Scientist: The target is a MoaD/ThiS family protein, with this sequence: MLVRVLLFAACRRAVENKDSIVVEVPAELDNDGREYCTVETLRKRLPEVLQKLAAHSAVAVNLEYAEAWQRVYSQDEVALIPPVSGG

The starting nanobody is: QVQLQESGGGLVQAGGSLRLSCAVSGSIDSLKYFDWYRQAPGKQRELVASLDNDDDTAYADSVKGRFTITRDNAKNTVYLQMNSLKPEDTAVYYCHARNTSGSIRALNKSYWGQGTQVTVSS

Colleague: All the structures and effects here come from computer predictions of the binding interface, not from measurements.

Scientist: Numbering sequentially along each chain, what happens with the binder changes Lys32Arg in CDR1 and Ser50Trp in CDR2?

Colleague: The pair is predicted to be deleterious, so the starting design remains the current lead. Lys32 only grazes the target's Asp19, and Ser50 its Arg4 and Val22. The variant has no reliable pose. Tryptophan may be too bulky here, but the two effects can't be separated.

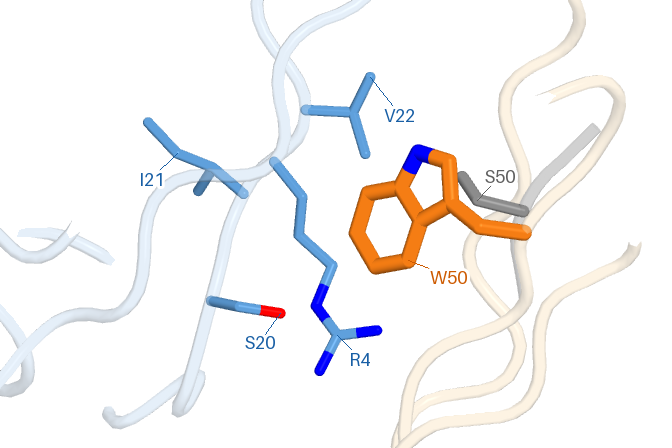
Ser50Trp beside the target's Arg4, Ser20, Ile21 and Val22, with the old side chain gray, the new one orange and target residues blue. Only one of the repeated predictions is pictured each time, with dashes for its possible hydrogen bonds; the text follows the consensus of the predictions, so the two can differ.

Scientist: And Ser50Asn alone?

Colleague: The modelled interaction gets weaker, so serine stays. Again the complex can't be modelled with confidence. Asparagine is only modestly larger, which suggests little room beside the target's Arg4 and Val22.

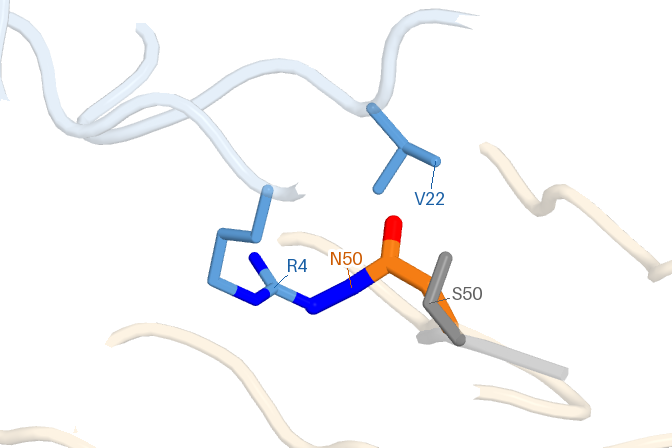
Ser50Asn with the target's Arg4 and Val22.

Scientist: What about Leu51Thr in CDR2 with Ser101Asp in CDR3?

Colleague: Together they are expected to hurt, and neither is kept. Leu51 hardly reaches the target's Arg4, and Ser101 only brushes its Phe8. Such faint contacts don't explain why the variant lacks a dependable pose.

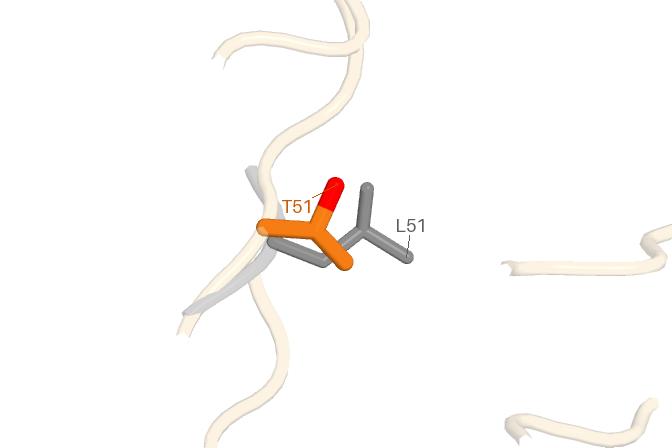
Leu51Thr, with no target residue near enough to draw.

Scientist: How do Arg98Leu and Thr100Pro, both in CDR3, fare?

Colleague: The modelled interaction gets much stronger, and this variant becomes the current lead. Leu98 keeps arginine's packing against the target's Leu6 but gives up the salt bridge to Glu77. Thr100 just skims the target's Leu6 and Asp19, whereas Pro100 rests against Asp19. The binder's Tyr33 and Leu107 both leave Leu6, and Tyr33 now packs against Asp19, hydrogen bonding to its side chain and backbone. Proline may stiffen the loop in a useful shape, though neither change can take the credit alone.

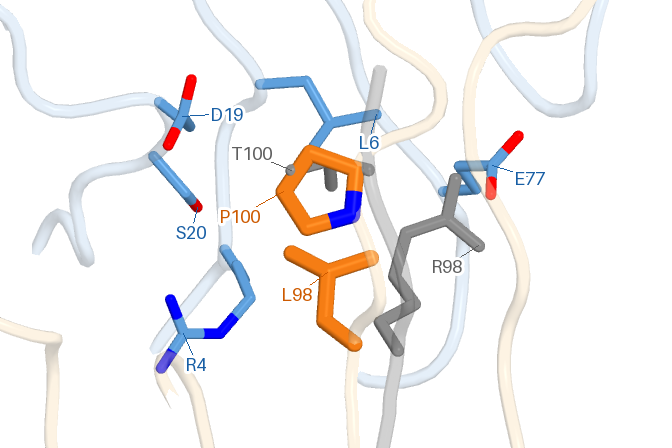
Arg98Leu and Thr100Pro with the target's Arg4, Leu6, Asp19, Ser20 and Glu77.

Scientist: What does Ile104Trp do, further along CDR3?

Colleague: It is predicted to destabilize the complex, so isoleucine stays. Ile104 lies against the target's Phe8 and Ile81, and tryptophan extends that to its Ala60, Leu63 and Tyr65. Elsewhere, the binder's Lys32 gains a salt bridge to the target's Asp19, and Tyr33 a hydrogen bond to the backbone of its Ser20. These contacts look favorable and don't account for the result.

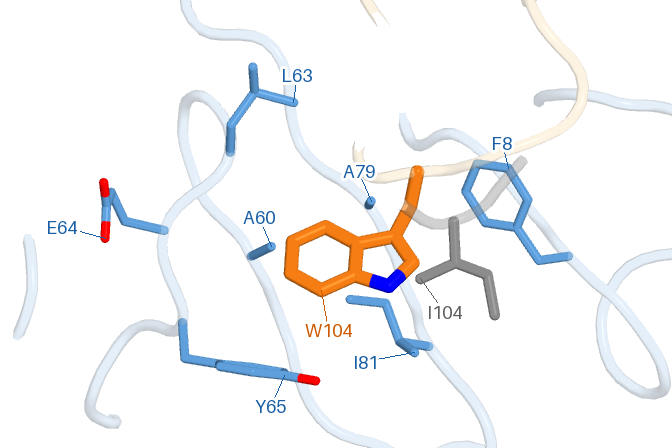
Ile104Trp among the target's Phe8, Ala60, Leu63, Tyr65 and Ile81.

Scientist: And Asn108Ser, in the same loop?

Colleague: That is predicted to be neutral, and the current lead is unchanged. Asn108 packs against the target's Leu6 and Glu77 and hydrogen bonds to Glu77, while the shorter serine scarcely reaches either. The hydrogen bond seems dispensable, perhaps because water can replace it.

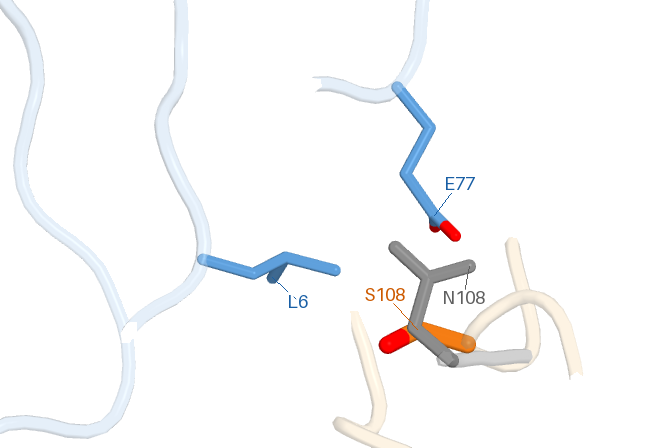
Asn108Ser with the target's Leu6 and Glu77.

Scientist: What comes of Asp54Gln in CDR2?

Colleague: The modelled interaction stays about the same, so it isn't adopted. Asp54 puts a negative charge near the target's Glu16. Glutamine removes that, hydrogen bonds to the Glu16 backbone and leans on the target's Lys18. The binder's Asp52 also gains packing on Lys18, while Tyr33 loses it on the target's Arg4. Relieving the repulsion apparently isn't enough.

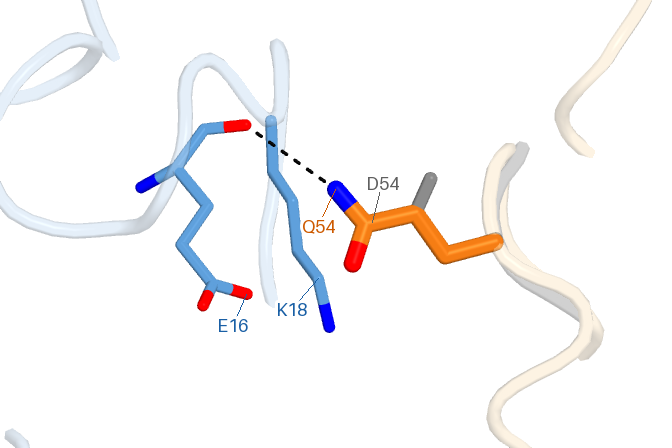
Asp54Gln with the target's Glu16 and Lys18.

Scientist: What is the effect of Pro100Trp in CDR3?

Colleague: The predicted effect is strongly negative, and proline stays. Pro100 sits against the target's Asp19, but with tryptophan no trustworthy pose emerges. Losing proline's backbone constraint, adding so much bulk, or both could be responsible.

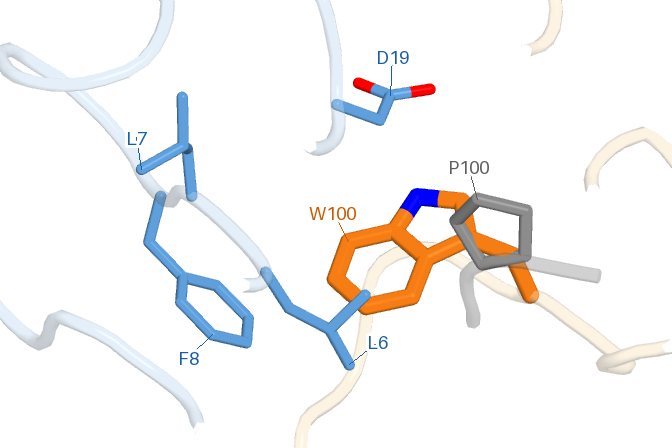
Pro100Trp with the target's Leu6, Leu7, Phe8 and Asp19.

Scientist: And Tyr59Met in CDR2?

Colleague: It is expected to make little difference, so tyrosine is retained. Both side chains make only glancing contact with the target's Leu2, so this position probably contributes little.

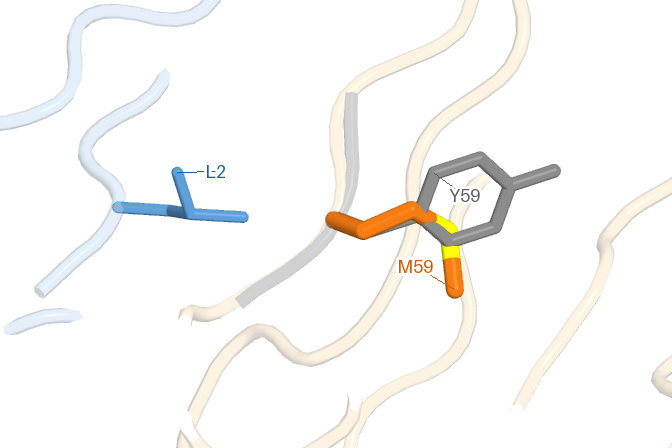
Tyr59Met with the target's Leu2.

Scientist: What if Pro100Trp and Ile104Trp come together?

Colleague: The modelled interaction gets far weaker, and the pair is dropped. Trp100 reaches beyond the target's Asp19 to Phe8 and Arg12, and Trp104 again spreads from Phe8 and Ile81 to Ala60, Leu63 and Tyr65. The binder's Lys32 gains a salt bridge to Asp19, but Tyr33 loses its hydrogen bond to that side chain. Each change is also unfavorable alone on this lead, Pro100Trp much more so.

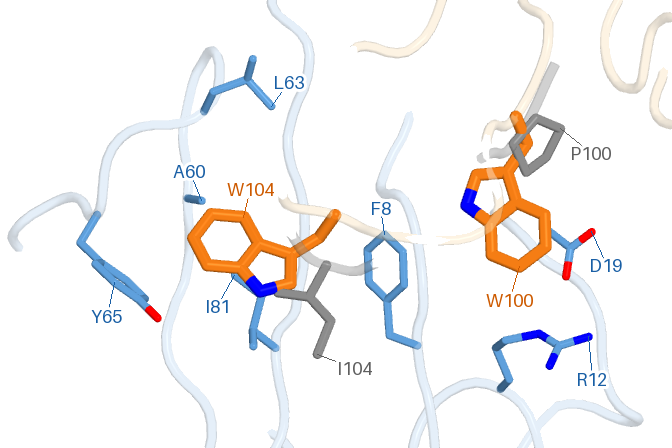
Pro100Trp and Ile104Trp with the target's Phe8, Arg12, Asp19, Leu63, Tyr65 and Ile81.

Scientist: How does Asp54Tyr compare with the current lead?

Colleague: It is expected to hurt, so it isn't carried forward. Tyrosine removes the like charge near the target's Glu16 and packs against Lys18 only. The binder's Lys32 pairs with the target's Asp19, and Tyr33 bonds to the backbone of its Ser20. Nothing in these contacts clearly explains the decline.

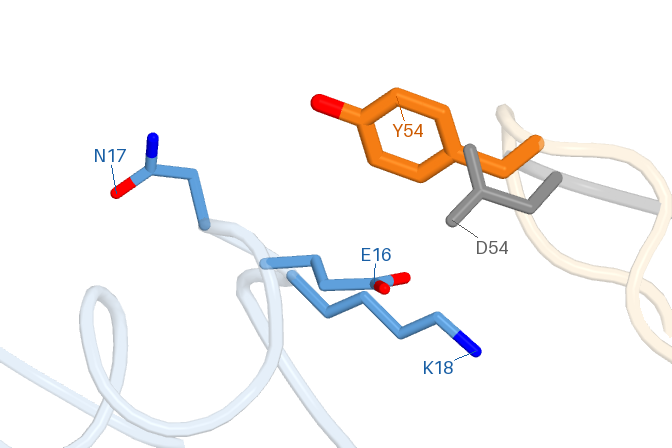
Asp54Tyr with the target's Glu16, Asn17 and Lys18.

Scientist: And Asp54Trp?

Colleague: This one is predicted to be beneficial and joins the current lead. In place of aspartate's repulsion, tryptophan packs against both Glu16 and Lys18 of the target. The binder's Ala58 also gains contact with the target's Leu2, while Tyr33 comes off its Arg4. Glutamine and tyrosine remove the charge too, so the advantage may lie in a ring broad enough to cover the aliphatic stems of both target residues.

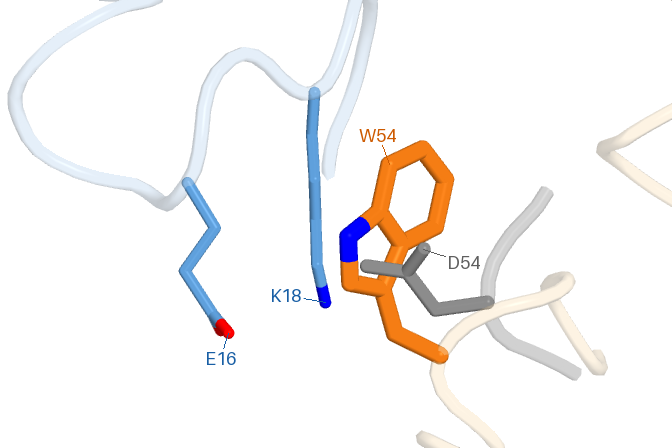
Asp54Trp with the target's Glu16 and Lys18.

Scientist: What about Ser50Glu in CDR2 with Arg105Glu in CDR3?

Colleague: They are predicted to destabilize the complex severely, and both are discarded. In the current lead, Ser50 nestles against the target's Val22 and Arg105 has no consistent contact. The variant yields no convincing pose. That fits a cramped site at binder position 50, although the charge reversal at 105 could also matter.

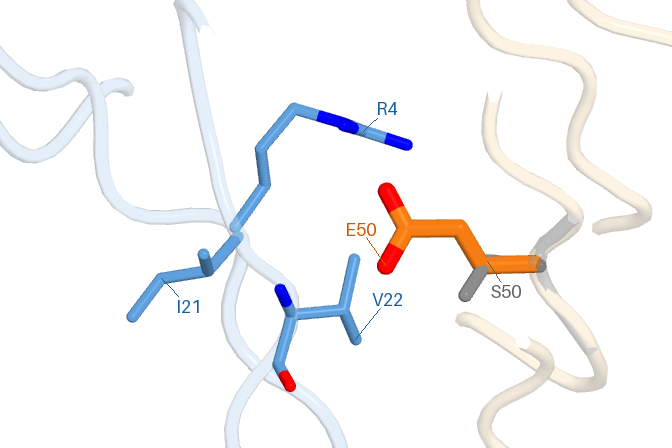
Ser50Glu laid onto the earlier design's pose, with the target's Arg4, Ile21 and Val22.

Scientist: What happens with Tyr33Ser in CDR1?

Colleague: The predicted effect is negative, so tyrosine stays. Serine finds a hydrogen bond to the target's Arg4 but gives up tyrosine's packing and hydrogen bonds at Asp19. The binder's Trp54 also slips off the target's Glu16. Tyrosine's reach and hydroxyl seem to anchor this region.

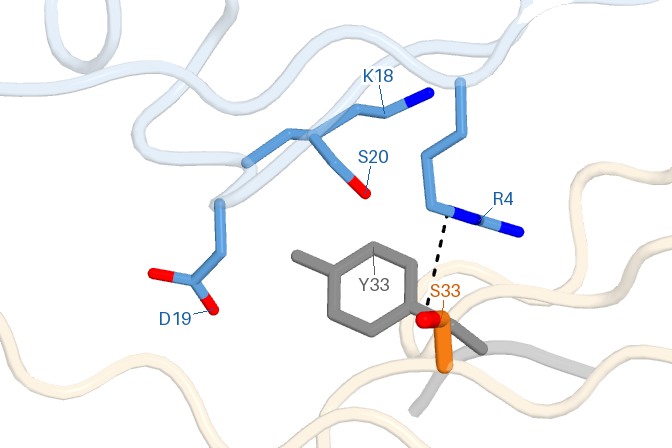
Tyr33Ser with the target's Arg4, Lys18, Asp19 and Ser20.

Scientist: And Asp56Gln in CDR2?

Colleague: The modelled interaction gets weaker, and aspartate is kept. Asp56 forms a salt bridge with the target's Lys18 while sitting near the like charge of Glu16. Glutamine has neither interaction and hardly meets Lys18, and the binder's Trp54 again loses Glu16. The salt bridge appears to be worth more than the repulsion costs.

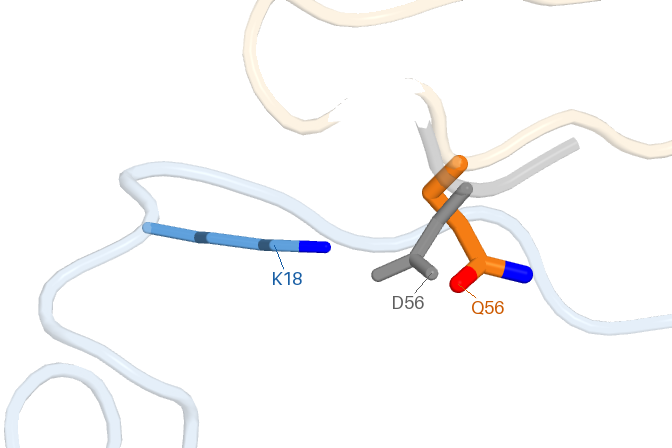
Asp56Gln with the target's Lys18.

Scientist: What does Ile104Trp do on the lead that carries Trp54?

Colleague: Here it is predicted to stabilize the complex, and it enters the current lead. As before, tryptophan keeps isoleucine's contacts with the target's Phe8 and Ile81 and adds Ala60, Leu63 and Tyr65, a largely hydrophobic patch suited to a big ring. This time the other contacts hold steady. The earlier, unfavorable variant differs only at binder position 54, so the benefit seems to depend on context. The local contacts don't explain the reversal.

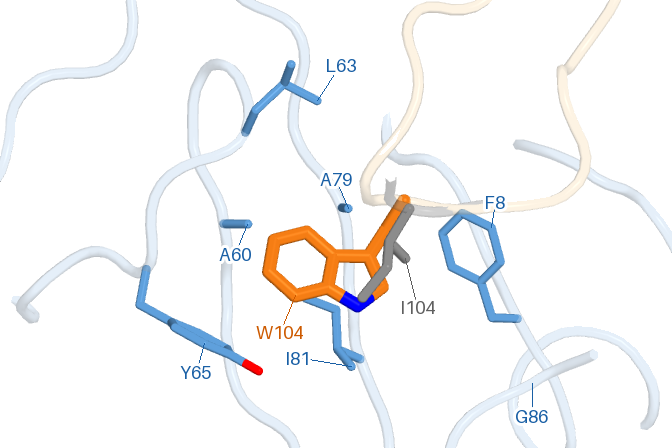
Ile104Trp with the target's Phe8, Ala60, Leu63, Tyr65 and Ile81.

Scientist: And Pro100Trp on this background?

Colleague: It is predicted to be highly deleterious, so proline remains. Tryptophan adds the target's Leu6 and Phe8 to proline's contact with Asp19. The binder's Tyr33, Tyr37 and Trp54 pick up the target's Arg4, Gln75 and Asn17, respectively, but Leu47 and Ser50 lose its Val22. The large ring may be shifting the binder out of its preferred seat.

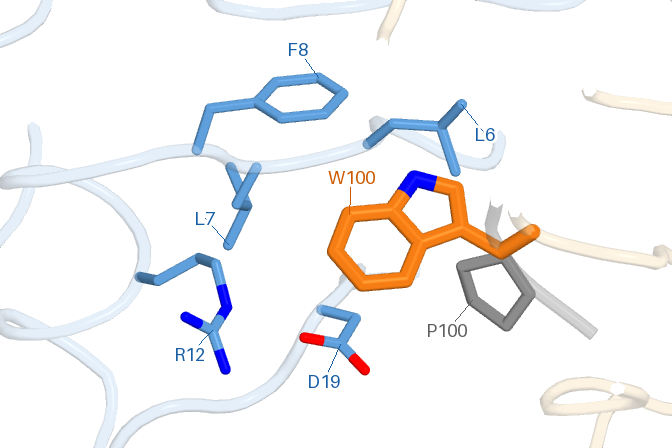
Pro100Trp with the target's Leu6, Leu7, Phe8, Arg12 and Asp19.

Scientist: What about Trp54Gln in CDR2 with Ser103Asp in CDR3?

Colleague: The pair is expected to hurt a great deal, and neither is adopted. Gln54 still lies against the target's Lys18 but trades packing on Glu16 for a hydrogen bond to its backbone. Binder position 103 only grazes the target's Phe8 either way. The binder's Tyr33 loses its bond to the target's Asp19 side chain, and Ser50 comes off its Val22. Losing the tryptophan plausibly contributes, but the new aspartate may too.

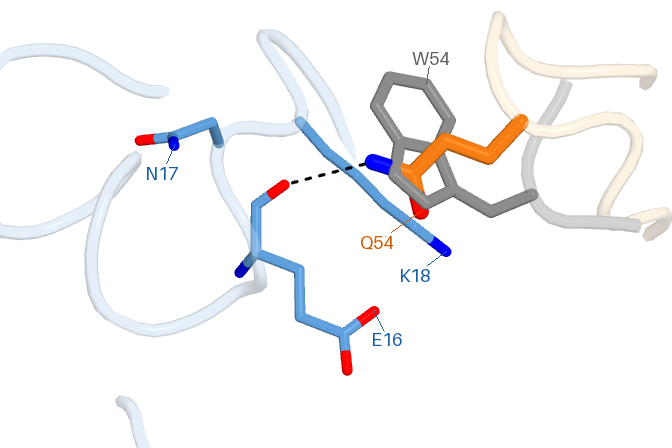
Trp54Gln with the target's Glu16, Asn17 and Lys18.

Scientist: Which design comes out best overall?

Colleague: The one carrying Asp54Trp, Arg98Leu, Thr100Pro and Ile104Trp. Its predicted interaction is far stronger than the starting design's, though the modelled interface is only moderately confident. Its sequence is: QVQLQESGGGLVQAGGSLRLSCAVSGSIDSLKYFDWYRQAPGKQRELVASLDNWDDTAYADSVKGRFTITRDNAKNTVYLQMNSLKPEDTAVYYCHALNPSGSWRALNKSYWGQGTQVTVSS

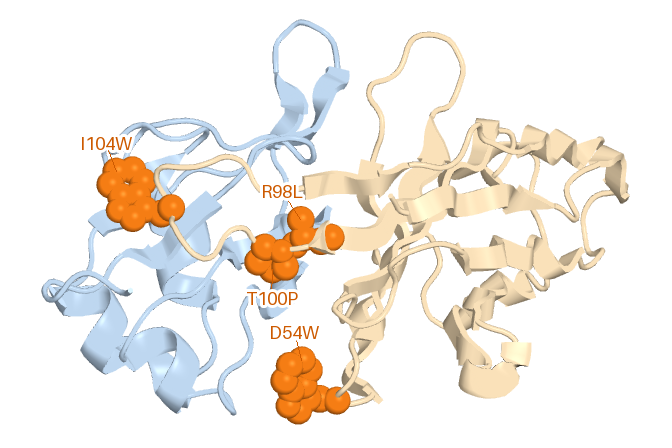
The final complex, with the target pale blue, the binder pale orange and side chains that differ from the start as orange spheres.

Scientist: So what does this target want from a binder?

Colleague: The predictions favor a firm hold on the target's loop from Glu16 to Asp19. On the binder, that means tryptophan at 54 across Glu16 and Lys18, aspartate at 56 paired with Lys18, and tyrosine at 33 hydrogen bonding to Asp19. In CDR3 they favor Leu98 and Pro100 as a pair. With Trp54 present, they also favor tryptophan at 104 over the target's patch around Phe8, Leu63 and Ile81.

The model also has the binder's Asp35, Asp52 and Lys64 forming salt bridges with the target's Arg4, Lys18 and Glu24, and Leu47 and Ala58 covering its Leu2 and Val22, though no variant tests those positions. Binder positions 59 and 108 look tolerant.

The predictions argue against enlarging the binder's Ser50, putting tryptophan at 100 or tyrosine at 54, shrinking Tyr33, or neutralizing Asp56. Extra contacts alone are a poor guide here, since several variants gain them and still have weaker predicted interactions.